# A nanobody against a Flavobacteriales HIT family protein

An arginine sits in a loop at this site, offering a partner both a positive charge and a long hydrocarbon stem. It belongs to the target, a HIT family protein from Flavobacteriales. The binder was a 125-residue nanobody.

Target sequence: MTSIFSKIVKNELNCFKIHEDKNHLAFLDIRPNTKGHTLCIPKKENDYIFDLSEKEFLDLMKFARIVAVGLKKVIDCSRIAISVVGLEINHTHIHLIPINSMDDLNFNYNVSFSEEEMKNIAEKIKDSISY

Starting nanobody: QVQLQESGGGLVQPGGSLRLSCAASGFQVWMYLMGWFRQAPGKEREFVAASDEYGGRTNYADSVKGRFTISTDNAKNTVYLQMNSLNSGDTAVYYCAAGSLKIRDTSRPEEYQYWGQGTQVTVSS

Computed backbone of the complex, before any changes:
């Protein structure tokens, strides 16, 4: 069964892309907790993050760190929180969530942005990331 | 411009089938909670079905479970309602609606932001 994130990787569905390398993709969550809420995924379809090999896991975390550093430069927040849950979508994804309070980690509390606003947010974050 | 356009309604005999289509423009259906509602004359708008493709969930009103199926074709940006085993109680104007994926109670029409104009389904002998 092909996950919805695999369809995004294959360009079958459009996303608000932030960053990409050979094995990984980062894009804005369309159900954001806060402005700039970003998902980092391996392009390889894998459900449970701890079924990844040690190298795959570490490479994903390294990719997420690069994105988080860029995200913090653009989004006015106290810090970037990292979370892995995975109960809704059967494709490993790391949540990077700009937070100012513990309430910002409540997945039942969230904000909405237009597609135009999401494009602008993604472009600003993308521009902030460099190697 | 955001638009939802329903089609596929009509007159059908009891026990018959129809497939309604809802073509969306101005947004991608997989990014929204997509719902079907219906309204018979003199009655309030009633929930029929909803699809949350991002969350992987589908909900149906008890009165249509097992008879109706909601589905999505992302390539055509279209949501469908397959209606089987129709009876006179299904006669109504059917509306396609779109709302935020954050909606908790998918059955509440007040929660949906965008609405189509509706398509009439009439079940009569």
């Amino acid at each position: 069964m092909t996950s919805i994130f695999s369809k995004i990787v294959k360009n079958e569905l459009n996303c608000f892309k932030i960053h990409e390398d050979k094995n990984h993709l980062a894009f804005l969550d369309i159900r954001p907790n806060t402005k700039g809420h970003t998902l980092c995924i391996p392009k390889k379809e894998n459900d449970y993050i701890f079924d990844l090999s040690e190298k795959e896991f570490l490479d994903l975390m390294k990719f997420a760190r690069i994105v988080a550093v860029g995200l913090k430069k653009v989004i006015d927040c106290s810090r970037i929180a990292i979370s892995v849950v995975g109960l809704e979508i059967n494709h490993t994804h790391i949540h990077l969530i700009p937070i100012n309070s513990m309430d910002d980690l409540n997945f039942n509390y969230n904000v909405s942005f237009s597609e135009e606003e999401m494009k602008n947010i993604a472009e600003k974050i993308k521009d902030s990331i460099s190697y | 411009q955001v638009q939802l356009q329903e089609s596929g309604g009509g007159l059908v005999q009891p026990g018959g089938s129809l497939r309604l289509s809802c073509a969306a423009s101005g947004f991608q259906v997989w990014m929204y909670l997509m719902g079907w509602f219906r309204q018979a004359p003199g009655k309030e708008r009633e929930f029929v079905a909803a699809s949350d493709e991002y969350g992987g969930r589908t909900n149906y009103a008890d009165s249509v479970k097992g008879r109706f199926t909601i589905s999505t074709d992302n390539a055509k940006n279209t949501v469908y309602l397959q209606m089987n085993s129709l009876n006179s109680g299904d006669t109504a104007v059917y509306y396609c609606a779109a709302g935020s994926l954050k909606i908790r109670d998918t059955s509440r029409p007040e929660e949906y932001q965008y609405w189509g104009q509706g398509t009439q389904v009439t079940v009569s002998s």

Every structure and every statement about binding here came from computation, not experiment. Residues are numbered sequentially along each chain, without antibody-specific numbering. Each trial made replacements in the parent, the best design up to that point.

## Trial 1: K102->R

The starting nanobody had no reliable placement on the target, so K102, in its CDR3 loop, had no assignable contacts. Arginine was expected to make little difference. Placement stayed uncertain, and the parent was kept.

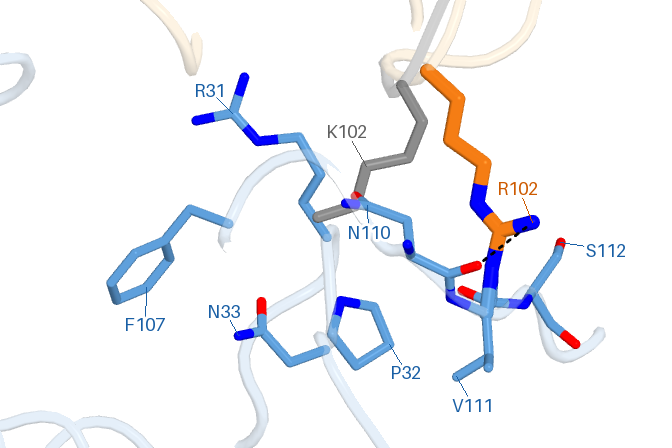
K102->R near target R31, F107 and N110, with the old side chain gray, the new one orange and target residues blue. Here and below, any dashes link polar atoms that lie close in one sampled model; the description keeps to bonds found in a majority of the models.

## Trial 2: L33->I and L101->N

Neither leucine, in CDR1 and CDR3 respectively, had known contacts. The pair of replacements was expected to help, giving a new parent. I33 grazed target R31, while N101 hydrogen-bonded to target S112. An amide can pair with serine as leucine cannot, though this trial could not divide the credit.

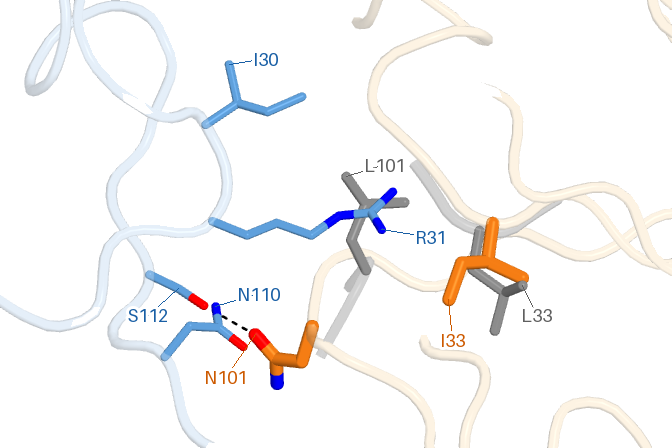
L33->I and L101->N with target I30, R31, N110 and S112.

## Trial 3: M31->F and Y54->N

The binder's M31 (CDR1) lay against target F16 and I30, its backbone hydrogen-bonding to R31. Y54 (CDR2) contacted target F5, D29, I30, R31 and I89, with a hydrogen bond to D29. The variant was expected to be a far weaker binder and was dropped. It had no dependable placement; either stiffening the methionine or removing the tyrosine ring could have been responsible.

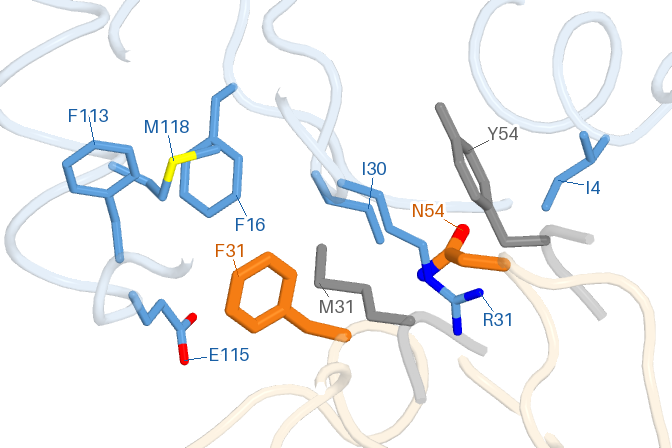
M31->F and Y54->N with target F16, I30 and R31.

## Trial 4: G55->D

G55, in CDR2, only brushed target R31 and E88. Aspartate was expected to help and was carried forward. D55 scarcely reached E88, and the binder's E53 lost a salt bridge to target K7, so the contacts did not explain the gain.

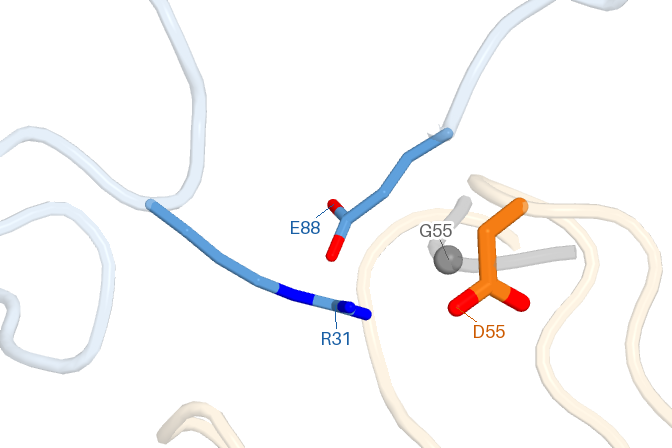
G55->D with target R31 and E88.

## Trial 5: Y54->I

Y54 rested on target F5, I30, R31 and I89 and hydrogen-bonded to D29. Isoleucine was expected to hurt, and the parent stood. I54 kept I30, R31 and I89 but lost F5 and D29, suggesting that a hydrophobic side chain also needed reach here.

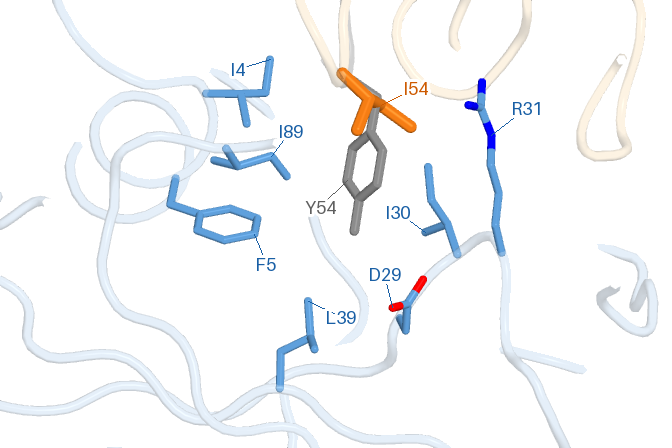
Y54->I with target F5, D29, I30, R31 and I89.

## Trial 6: E53->P

E53, in CDR2, made only glancing contact with target I4. Proline was expected to hurt badly and was discarded. The nanobody could no longer be placed confidently, perhaps because proline's constrained backbone distorted the loop carrying Y54.

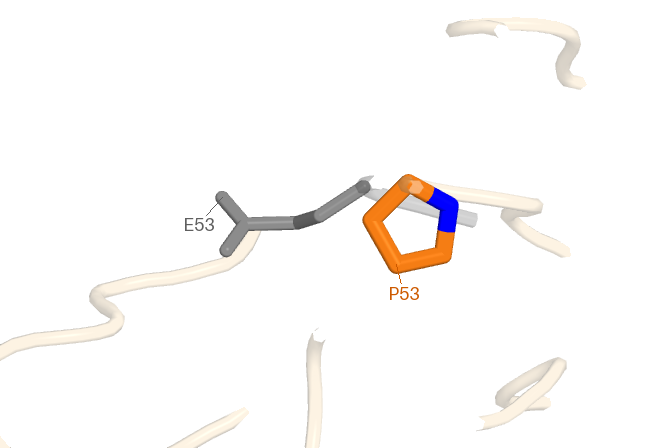
E53->P, with no target residue close enough to draw.

## Trial 7: N101->L

N101 hydrogen-bonded to target N110 and S112. Restoring leucine was expected to give a much weaker binder, so asparagine stayed. L101 settled against target I30 and R31 instead. The binder's M31 lost its backbone bond to R31, and K102 lost both its packing on R31 and its backbone bond to N110. The amide probably anchored CDR3, holding its neighbours in position.

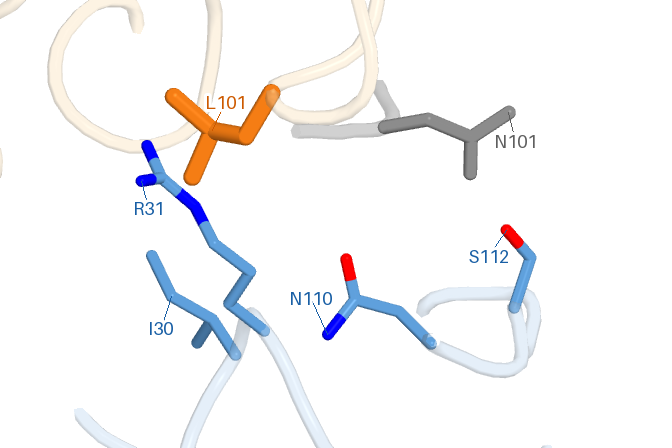
N101->L with target I30, R31, N110 and S112.

## Trial 8: D55->L and S100->N

D55 skimmed target E88, while S100, in CDR3, lightly touched target R31, N110 and S112. This design was expected to be a stronger binder and became the parent. L55 packed against E88 and I89; N100 remained loosely beside N110 and S112. Trading an acid next to glutamate for a hydrophobic contact plausibly contributed, although the replacements came together.

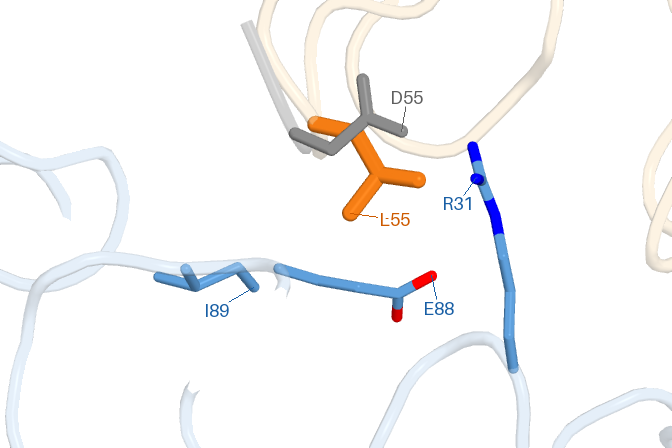
D55->L with target R31, E88 and I89.

## Trial 9: D52->W and Y54->A

D52, in CDR2, formed a salt bridge with target R31. Y54 covered target I4, F5, I30, R31 and I89 and hydrogen-bonded to D29. Together the replacements were expected to hurt severely, and neither was kept. No reliable placement remained. The lost charge, the added bulk or the missing ring could each have mattered.

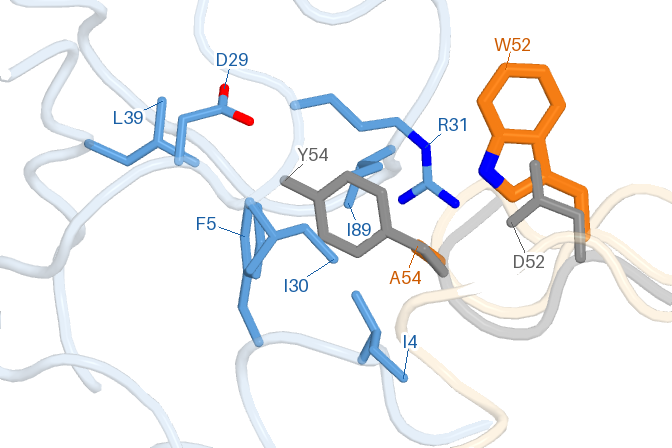
D52->W and Y54->A with target F5, D29, I30 and R31.

## Trial 10: Y54->E

Y54 again began on that largely hydrophobic patch, bonded to target D29. The glutamate variant was expected to be a weaker binder and was set aside. E54 kept I30 and I89 and formed a salt bridge with R31, while the binder's W30 gained a hydrogen bond to the backbone of target N14. These gains apparently could not offset losing I4 and F5 and bringing a negative charge near D29.

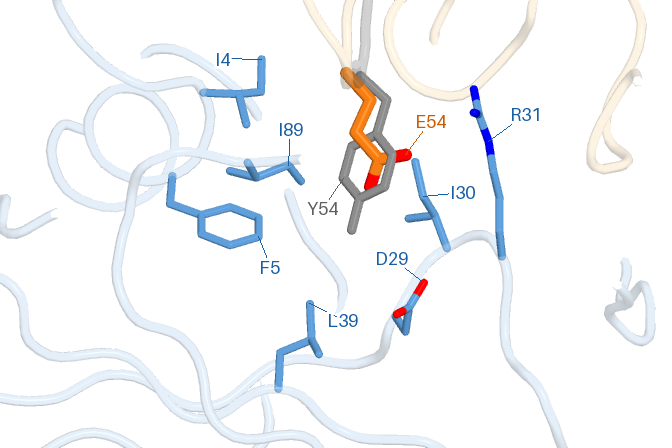
Y54->E with target I4, F5, D29 and R31.

## Trial 11: G99->S

G99, in CDR3, had no lasting target contact. Serine was expected to help, and it entered the parent. S99 had no lasting contact either, but I33 now packed on target R31 and N101 gained a hydrogen bond to target N110. The binder's Q28 lost a backbone bond to target E115, and Y54 lost its bond to D29. Replacing flexible glycine may have steadied the loop.

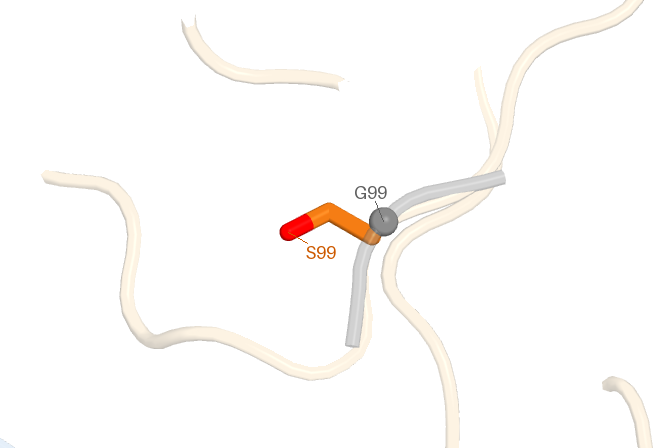
G99->S, with no target residue near enough to show.

## Trial 12: Y32->N and Y54->N

Y32, in CDR1, just reached target R31, whereas Y54 lay across target I4, F5, I30, R31 and I89. The two asparagines were expected to hurt, leaving the parent unchanged. N32 still grazed R31, but N54 retained only I30. Lost packing at 54 was the likelier cause, though it was not isolated.

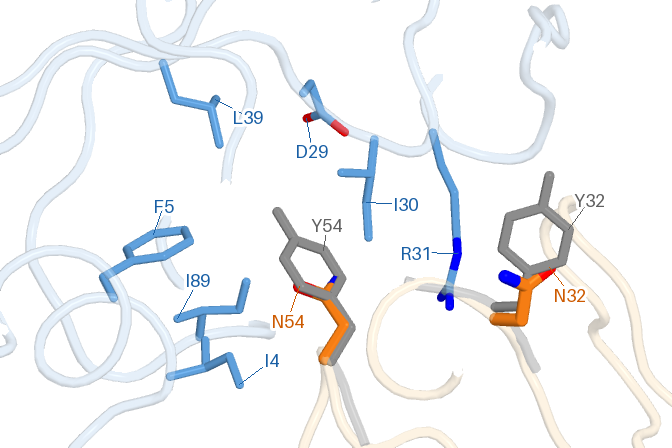
Y32->N and Y54->N with target I4, F5, I30, R31 and I89.

## Trial 13: W30->Y

W30, in CDR1, leaned on target I4, I8 and L13. Tyrosine was expected to leave binding about the same and was not adopted. Y30 gave up I8 but hydrogen-bonded to the backbone of target N14, while Y54 stopped packing on R31. The gain and losses may have cancelled.

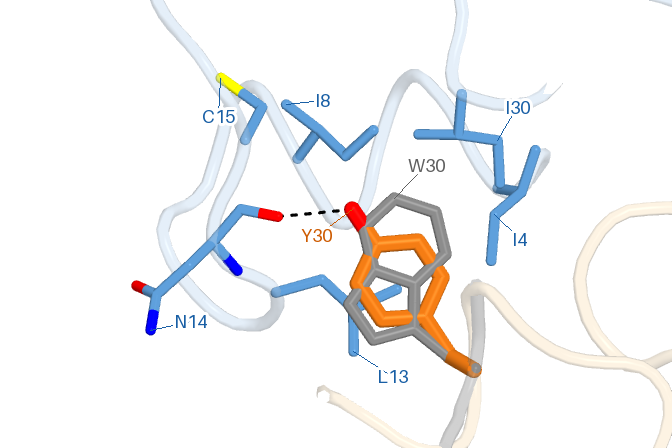
W30->Y with target I4, I8, L13 and N14.

## Trial 14: E53->N and Y54->F

E53 brushed target I4 and K7, and Y54 occupied its usual patch. A weaker binder was expected from this pair, so the parent remained. N53 grazed only I4, while F54 kept all the tyrosine's packing partners. The missing hydroxyl or the lost charge near K7 might have mattered, but the contacts did not settle it.

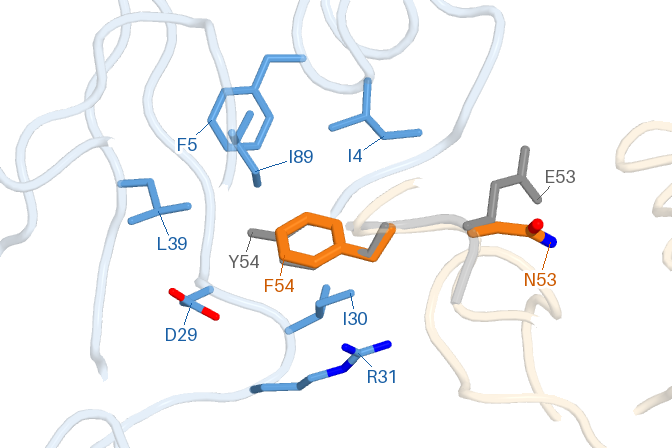
E53->N and Y54->F with target I4, F5, D29 and I30.

## Trial 15: L55->G

L55 sat against target E88 and I89. Returning to glycine was expected to hurt greatly, and leucine was retained. G55 only skimmed R31 and E88, and Y54 regained its bond to target D29 but lost I4. Leucine probably both covered I89 and helped position the tyrosine.

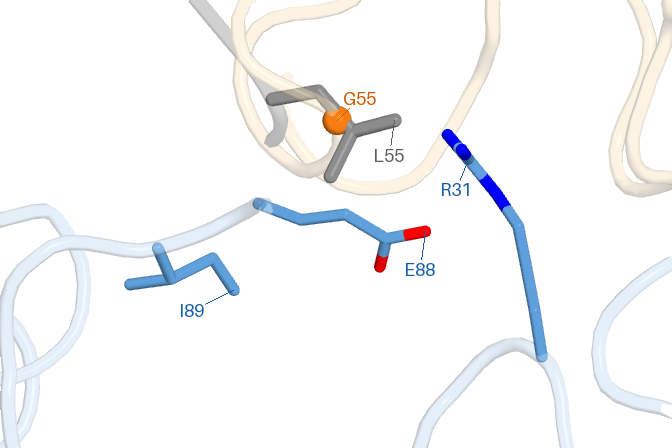
L55->G with target R31, E88 and I89.

## Trial 16: I33->L and N100->S

I33 packed on target R31, and N100 hydrogen-bonded to target S112 and, through its backbone, to N110. The double reversion was expected to be a weaker binder and was rejected. L33 hardly reached R31. S100 kept the bond to S112, but both it and N101 lost their bonds to N110. Either replacement could have loosened the fit.

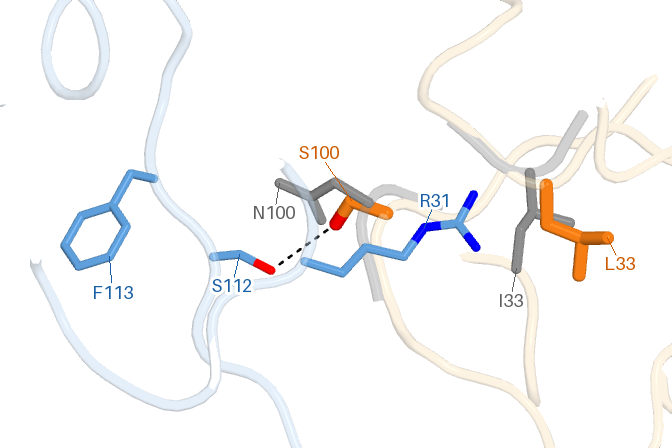
I33->L and N100->S with target R31, S112 and F113.

## What the predictions favor

The best design came from trial 11 and carried L33->I, G55->L, G99->S, S100->N and L101->N. It had a confidently modelled interface and was expected to be a far stronger binder than the start.

Final nanobody: QVQLQESGGGLVQPGGSLRLSCAASGFQVWMYIMGWFRQAPGKEREFVAASDEYLGRTNYADSVKGRFTISTDNAKNTVYLQMNSLNSGDTAVYYCAASNNKIRDTSRPEEYQYWGQGTQVTVSS

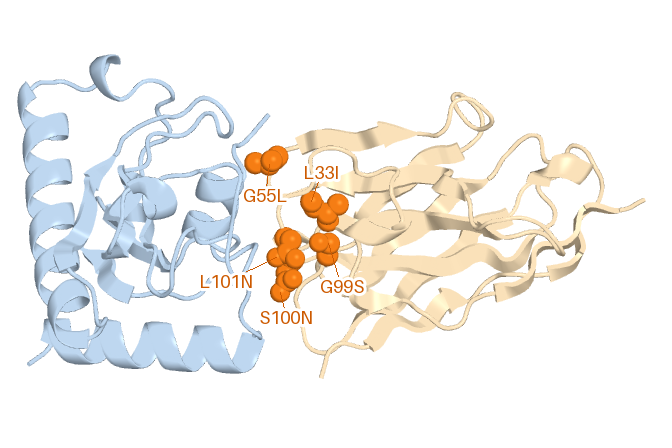
The final complex, with the target pale blue, the binder pale orange and side chains differing from the start as orange spheres.

The predictions favored surrounding target R31: a salt bridge from D52, a backbone hydrogen bond from the binder's M31, and packing from I33, Y54 and K102.

The hydrophobic surface suited large side chains: tyrosine at 54 across target I4, F5, I30 and I89, leucine at 55 against E88 and I89, and tryptophan or tyrosine at 30 against I4 and L13. M31 covered target F16 and I30, and framework N74 also rested on L13.

The target's loop from F107 to S112 suited hydrogen-bonding partners, with asparagines at 100 and 101 meeting N110 and S112, and K102 engaging F107, Y109 and N110. Serine at 99 appeared to support them indirectly.

The predictions argued against proline at 53, aliphatic or acidic replacements at 54, glycine at 55 and leucine at 101.